Student: The target is an acyltransferase from Bacilli: MKKIIFLLKERNPRLSNKKRADMYRKKLGRMGGDCEVFMKVSFGSEPYLIELGDNVRITYGVKFITHDGGIFVLRNLGLAKNKAVYGKIKIGNNTFIGNDAIILPGVTIGDNCIIGAGSVVTRSIPSNSVAAGVPAKVLRSIQEYLENNEPLMHETLKMTAIEKKDYLLKNGDNKFIKK

The starting antibody Fv is: VH: QVQLQESGPGLVAPSQSLSITCTVSGFSLKSSVINWVRQPPGKGLEWLGMIWLNGKTYYNSALKSRLSISKDNSKSQVFLKMNSLHTDDTARYYCAREWSFGLGYWGQGTTVTVSS VL: DIVLTQSPASLSASVGETVTITCRASGNLLNLLAWYQQKQGKSPQLLVYYASNLADGVPSRFSGSGSGTQYSLKINSLQPDDFGSYYCQHNIEKLTFGGGTKLEIK

Predicted structure:
């Protein structure tokens, strides 16, 4: 009953991401202020082993894994009877975790980090890093990220939808990301 | 061309204050982290502190009470101030631009001698 | 505070030899380790950043390696211009330099 009510509230598409984060605050080991948790985030079976700093944004489908499920193989071989392996996960302040990223046990991600969508973070990531991939690697610093993106920035966040459309359609291709 | 140039007083009496200016060109100071490093004669490198993109400063714990770092982005200048000088503060003082997790660009340094 | 210990403190070698300088940290550096060369009377120059990436213009006979708490700088086929002092540096929270290694011609 209590678990079903929690799940229905958590999955409400009208629930703000900040309010969704607050629903997890008592379940996690620590959660700072101004955090956001998107839908379909899993904190796993040991959420009390997870600590989030201030202003952490955890986007859609991110999964935290706090124990090593592979120990199952050793248990079946008789080499780890009744044993398990765990790892704490720590996320620093002002850090963004992209859609569908997977964070493994024992990982610490520092302050001011950007973790790319779909990444599998198998090692700790130092502060001020942009990291992505499977396994995730540090690609560049936040300084480099700013310098690379600054020429492409548009001052659109206070615009109406009509203003934004008219503005963006007047820009040449060199003002947009190219892959 | 990325350049950093330190300008300081040369000779300073003990107990006085040191002010050094780092003037930069060839890059945007507002998107850069600038570090201060000194080297006493015949000795190794000692980090003093840094000023980050947003103006936040970090200092060597042993020197923090005497140090102040600031900048003026519009003038492309970073400032180091150190109070209560000792003869042990005699050193060559460098500013350096942090890039890719290393100090990739250094000034020539300016020598400061603290003596009566 | 993470302390860096460089070894050796000084090293004599001949032109053409291969040398290795080590840097040991008191805690995990997460590959945030850089190597610098300083020739007498000159500013330090970045050789290696993020443990193993060569800085622009650095000859390929230089290489950095290591992880965690143990890092090395290797110089293959020493040239006359390679003599001077070498420093490691970490960037975990605050910057710290190692004590330096002086490389002299034998």
């Amino acid at each position: 009953m209590k678990k079903i009510i929690f799940l229905l509230k958590e999955r409400n598409p009208r629930l703000s991401n900040k309010k969704r984060a607050d629903m997890y605050r008592k379940k996690l080991g620590r959660m700072g202020g101004d955090c956001e948790v998107f839908m379909k985030v899993s904190f796993g079976s040991e959420p009390y082993l997870i600590e989030l700093g201030d202003n952490v944004r955890i986007t859609y489908g991110v999964k935290f894994i706090t124990h090593d499920g592979g120990i199952f193989v050793l248990r079946n071989l008789g080499l780890a009877k009744n044993k398990a392996v765990y790892g704490k996960i720590k996320i620093g302040n002002n850090t963004f975790i992209g859609n569908d990223a997977i964070i493994l046990p024992g990982v610490t991600i520092g302050d001011n980090c950007i973790i790319g969508a779909g990444s599998v973070v198998t090692r700790s990531i130092p502060s001020n890093s942009v990291a992505a991939g499977v396994p995730a690697k540090v690609l560049r610093s936040i300084q480099e990220y700013l310098e690379n993106n600054e020429p492409l920035m548009h001052e659109t966040l206070k615009m109406t939808a009509i203003e934004k459309k008219d503005y963006l359609l007047k820009n040449g291709d060199n003002k947009f990301i190219k892959k | 061309q990325v350049q950093l140039q330190e300008s300081g007083p040369g000779l300073v009496a003990p107990s006085q204050s040191l002010s050094i200016t780092c003037t930069v060109s060839g890059f945007s100071l507002k998107s850069s982290v600038i570090n201060w490093v000194r080297q006493p004669p015949g000795k190794g490198l000692e980090w003093l502190g840094m000023i980050w993109l947003n103006g936040k400063t970090y200092y060597n714990s042993a020197l923090k009470s005497r140090l102040s770092i600031s900048k003026d982005n519009s003038k492309s200048q970073v400032f180091l101030k150190m109070n209560s000088l000792h003869t042990d503060d005699t050193a060559r003082y460098y500013c350096a631009r942090e890039w890719s997790f290393g100090l990739g660009y250094w000034g020539q340094g300016t020598t400061v001698t603290v003596s009566s | 505070d993470i302390v860096l210990t460089q070894s050796p403190a000084s090293l004599s070698a001949s032109v053409g030899e291969t040398v290795t300088i080590t840097c040991r940290a008191s805690g995990n550096l997460l590959n945030l380790l850089a190597w610098y060369q300083q020739k007498q009377g000159k500013s330090p120059q970045l050789l290696v950043y993020y443990a193993s990436n060569l800085a622009d213009g650095v000859p390929s006979r230089f290489s950095g390696s290591g992880s965690g708490t143990q890092y090395s700088l290797k110089i293959n086929s020493l040239q006359p211009d390679d003599f001077g002092s070498y420093y490691c540096q970490h960037n975990i929270e605050k910057l710290t330099f190692g004590g330096g290694t002086k490389l002299e011609i034998k």

Tutor: All the structures and outcomes we discuss are computed predictions, and none comes from an experiment.

Student: Numbering sequentially along each chain, what does heavy-chain (HC) p.Ser100Asp do?

Tutor: It is predicted to boost binding and becomes the incumbent, the design we build on. In CDR-H3, serine hydrogen-bonds to target Glu144, whereas aspartate bonds to the backbone of target Ser141. That bond apparently outweighs the cost of a negative charge near Glu144.

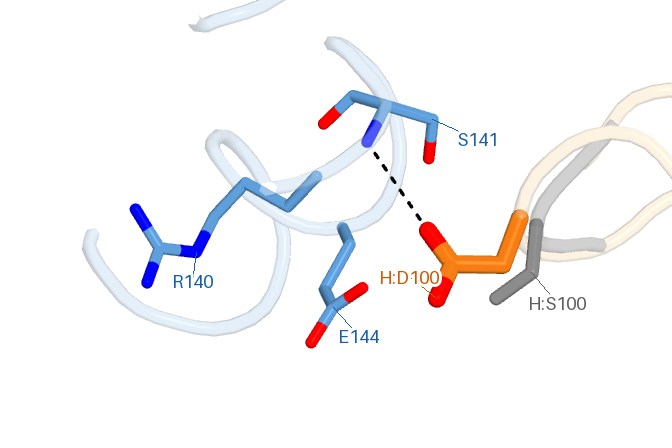
HC p.Ser100Asp beside target Arg140, Ser141 and Glu144, with the old side chain gray, the new one orange and target residues blue. These views use one predicted model apiece and draw its polar contacts as dashes; a bond that most other predictions lack is treated as absent in the text.

Student: What about HC p.Val33Tyr and p.Trp99Tyr with light-chain (LC) p.Leu32Met?

Tutor: That ranks far worse. In the incumbent, HC Val33 grazes target Gln143, HC Trp99 lies against target Gln143, Glu144 and Glu147, and LC Leu32 meets target Pro126. The variant cannot be placed reliably, and no single mutation can be blamed.

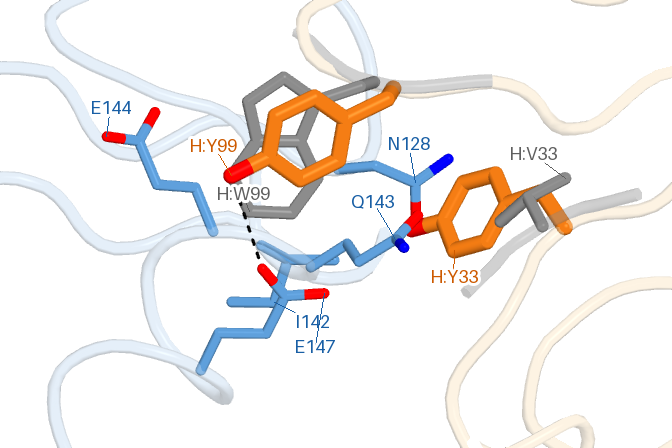
HC p.Trp99Tyr and p.Val33Tyr with target Asn128, Ile142, Gln143, Glu144 and Glu147.

Student: And HC p.Leu53Phe and p.Trp99Arg with LC p.Glu93Asn?

Tutor: A large predicted loss. HC Leu53 and Trp99 both rest against target Gln143, while LC Glu93 has no consistent partner. The new binding geometry is too uncertain to reveal the cause.

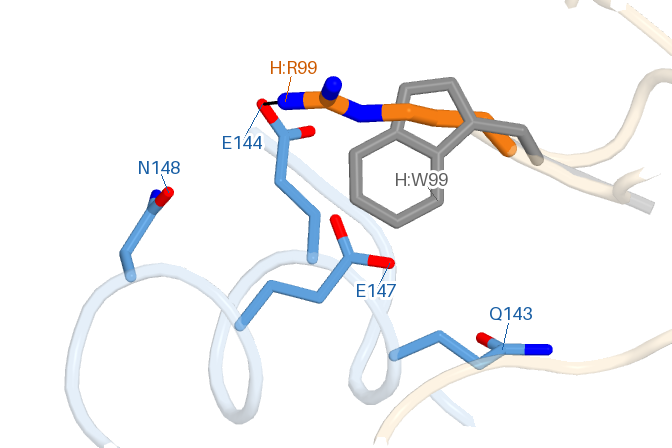
HC p.Trp99Arg with target Gln143, Glu144, Glu147 and Asn148.

Student: How does HC p.Phe101His fare?

Tutor: It is predicted to diminish binding sharply. This CDR-H3 phenylalanine sits against target Ser129, Val138 and Ser141. Histidine yields no dependable arrangement, but its smaller, more polar ring may suit that patch poorly.

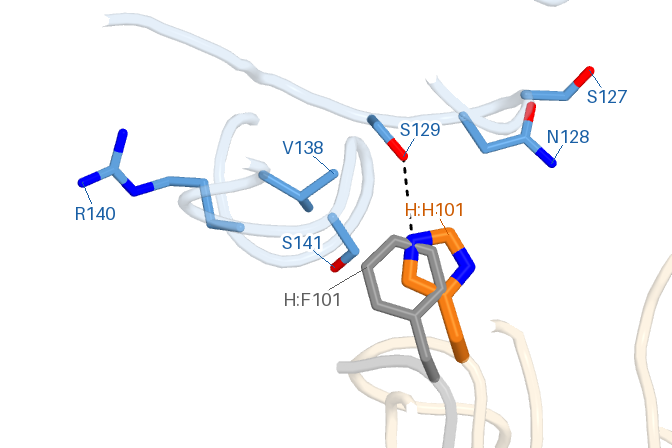
HC p.Phe101His amid target Asn128, Ser129, Val138 and Ser141.

Student: What happens with HC p.Val33Thr?

Tutor: It is predicted to be tolerated, ranking about the same, so the incumbent stays. Threonine's hydroxyl turns a glancing CDR-H1 contact with target Gln143 into a hydrogen bond, which perhaps only repays the cost of shedding water.

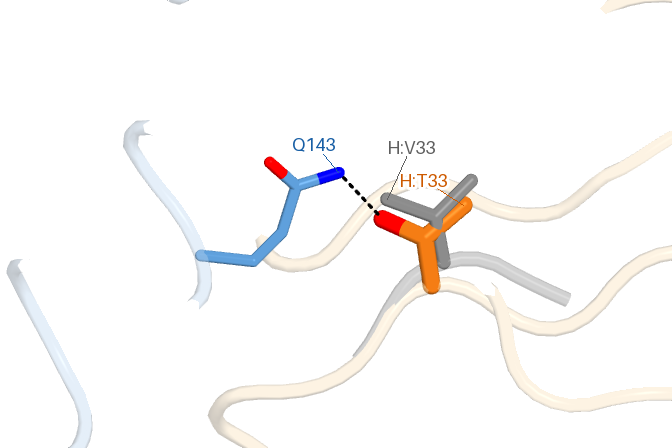
HC p.Val33Thr next to target Gln143.

Student: And HC p.Glu98Tyr?

Tutor: This step ranks far worse. The CDR-H3 glutamate only brushes target Gln143, and the variant has no trustworthy placement, so contacts do not explain the loss.

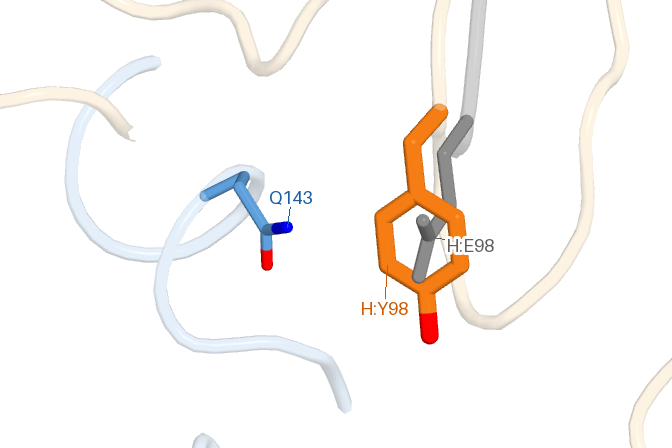
HC p.Glu98Tyr near target Gln143.

Student: What of HC p.Ser31Tyr, p.Leu53Tyr and p.Arg97Lys?

Tutor: Together they are predicted to be severely damaging. All three original residues face the target's helix: HC Ser31 touches its Leu146, HC Leu53 its Gln143, and HC Arg97 forms a salt bridge with its Glu147. Two tyrosines might crowd the helix, but without a credible model of the complex that is conjecture.

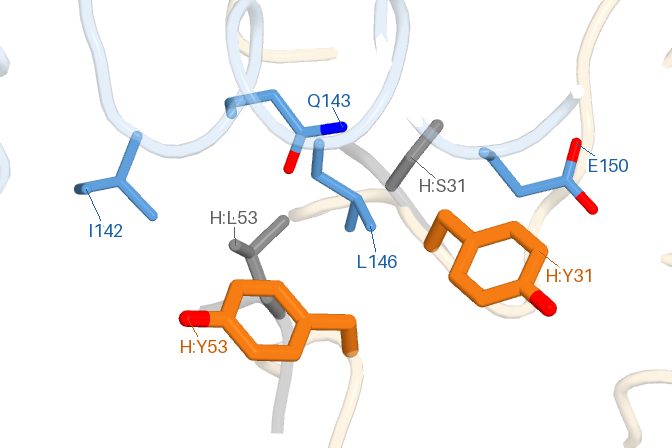
HC p.Ser31Tyr and p.Leu53Tyr with target Ile142, Gln143, Leu146 and Glu150.

Student: How about HC p.Trp52Val and p.Arg97Lys with LC p.Tyr50Leu?

Tutor: The predicted loss is large. HC Trp52 covers target Asn112, Asn128 and Ile142, HC Arg97 pairs with target Glu147, and LC Tyr50 leans on target Val138. The new contacts are uncertain. Removing two aromatic side chains plausibly costs packing, though the lysine could also matter.

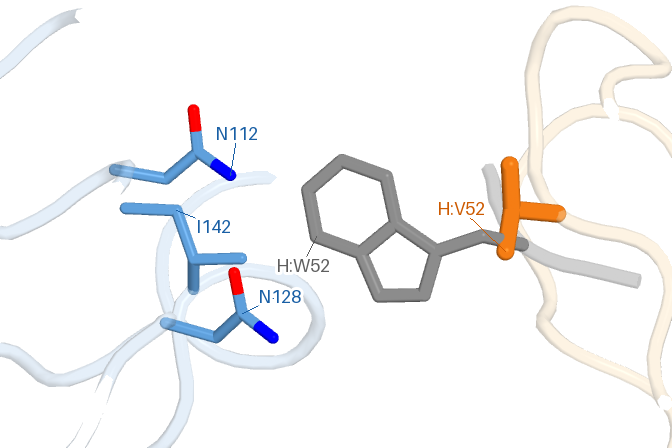
HC p.Trp52Val, overlaid on the incumbent's pose, with target Asn112, Asn128 and Ile142.

Student: What does HC p.Phe101Leu do?

Tutor: It ranks far worse, with no reliable picture of what replaces the contacts with target Ser129, Val138 and Ser141. Leucine is hydrophobic and histidine aromatic, yet neither substitutes, suggesting that this site favors a broad, nonpolar ring.

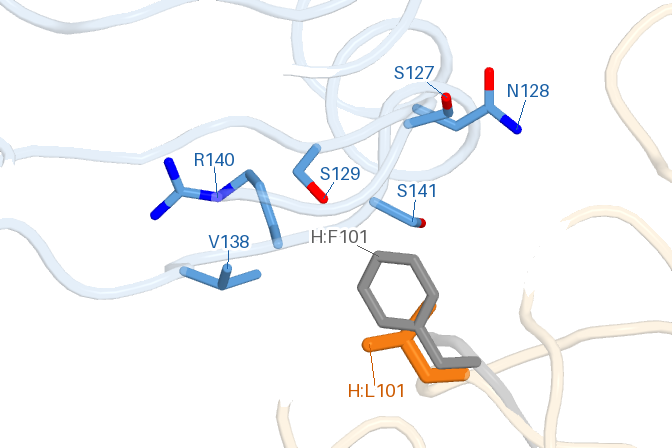
HC p.Phe101Leu, overlaid on the incumbent's pose, with target Asn128, Ser129, Val138 and Ser141.

Student: And HC p.Ser31Pro and p.Leu53Gln with LC p.Tyr50Asn?

Tutor: They are predicted to diminish binding greatly. The original residues contact target Leu146, Gln143 and Val138, respectively, and the variant finds no convincing fit. Proline may constrain CDR-H1 and the amides may weaken nonpolar packing, but these effects cannot be separated.

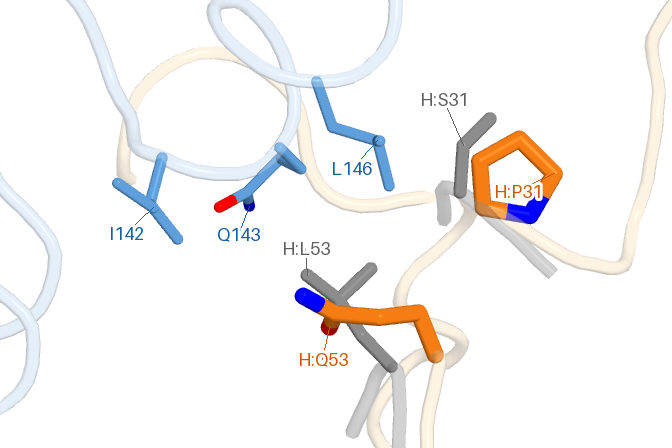
HC p.Leu53Gln and p.Ser31Pro, overlaid on the incumbent's pose, with target Ile142, Gln143 and Leu146.

Student: What about HC p.Ser31Val, p.Trp99Asn and p.Asp100Asn?

Tutor: A large predicted gain, and all three carry forward in the new incumbent. Where serine meets only target Leu146, HC Val31 packs against target Leu146, Glu147 and Glu150 and makes a backbone hydrogen bond with target Gln143. HC Asn99 gives up tryptophan's packing, just skimming target Gln143 and Glu147. HC Asn100 loses the bond to target Ser141 but replaces charge repulsion with a hydrogen bond to target Glu144.

Elsewhere, HC Leu53 gains target Ile142 and Leu146, and HC Phe101 trades target Val138 for Asn128. A snugger, less repulsive fit along the helix is a reasonable inference, though this step alone cannot divide the credit.

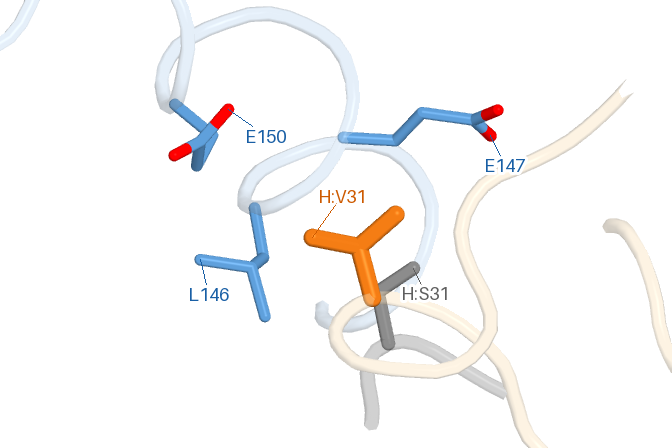
HC p.Ser31Val with target Leu146, Glu147 and Glu150.

Student: How does HC p.Asn100Asp fare?

Tutor: It ranks far worse, so asparagine stays. Aspartate hydrogen-bonds to target Ser141, including its backbone, but loses the bond to target Glu144 and presses a like charge against it. Although aspartate beats serine in the earlier background, here the neutral amide is preferred, probably because it can donate a hydrogen bond without repulsion.

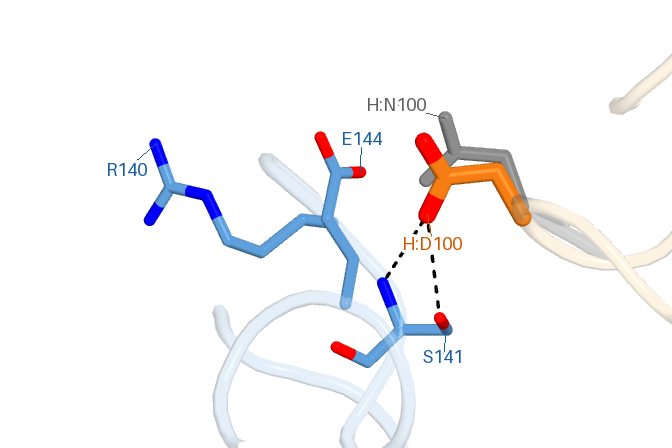
HC p.Asn100Asp beside target Arg140, Ser141 and Glu144.

Student: And HC p.Asn99Arg?

Tutor: Predicted binding is essentially unchanged, and the incumbent stands. Arginine replaces faint contacts with packing against target Glu144 and salt bridges to target Glu144 and Glu147. Desolvating and ordering a long, charged side chain may cancel that benefit.

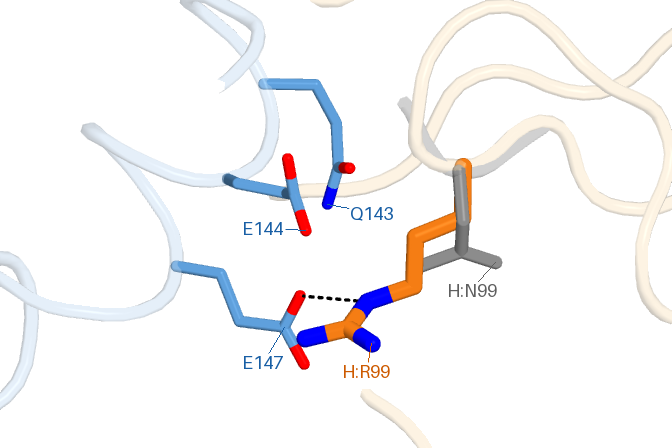
HC p.Asn99Arg with target Gln143, Glu144 and Glu147.

Student: What does HC p.Glu98His do?

Tutor: It is predicted to be highly damaging. Glutamate hardly reaches target Gln143, and the variant's position is unresolved. Since tyrosine also fares badly, HC Glu98 may support the shape of CDR-H3, or rings may not fit there.

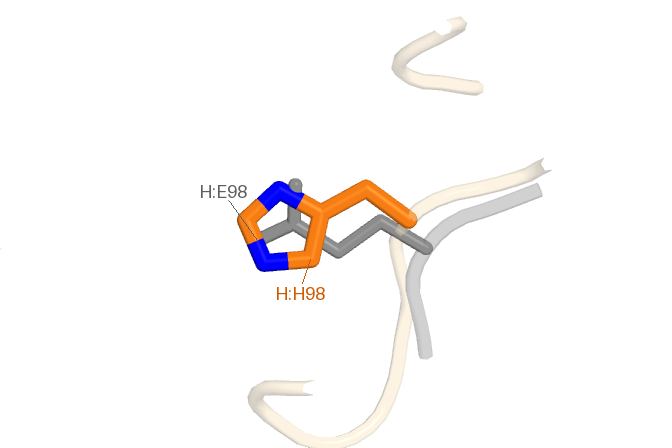
HC p.Glu98His, with no target residue close enough to draw.

Student: Which design ranks best overall?

Tutor: The one carrying HC p.Ser31Val, p.Trp99Asn and p.Ser100Asn relative to the start, with LC unchanged. It ranks far better than the starting Fv, and its interface is predicted with moderate confidence: VH: QVQLQESGPGLVAPSQSLSITCTVSGFSLKVSVINWVRQPPGKGLEWLGMIWLNGKTYYNSALKSRLSISKDNSKSQVFLKMNSLHTDDTARYYCARENNFGLGYWGQGTTVTVSS VL: DIVLTQSPASLSASVGETVTITCRASGNLLNLLAWYQQKQGKSPQLLVYYASNLADGVPSRFSGSGSGTQYSLKINSLQPDDFGSYYCQHNIEKLTFGGGTKLEIK

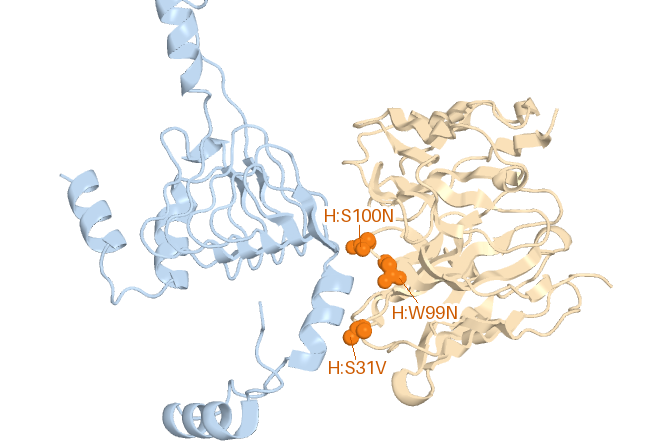
The whole final complex, with the target pale blue, the binder pale orange and side chains that differ from the start as orange spheres.

Student: So what does this target want from a binder?

Tutor: Along the target's helix, the predictions favor a neutral amide at HC 100, facing target Glu144. The best design also has aliphatic HC Val31 and Leu53 against target Leu146, although valine's contribution is never isolated, and positive HC Lys30 and Arg97 paired with target Glu150 and Glu147. There is some latitude at HC 33, for valine or threonine, and at HC 99, for asparagine or arginine.

Beside the helix, they favor phenylalanine at HC 101, against target Asn128, Ser129 and Ser141. Aromatic HC Trp52 on target Asn128 and Ile142, LC Tyr50 on target Val138, and LC Leu30 and Leu32 on target Pro126 complete the interface, though none is tested alone.

The predictions argue against replacing HC Phe101, putting a ring at HC 98, or choosing aspartate over asparagine at HC 100. They also caution against assuming that an extra hydrogen bond or salt bridge brings a gain.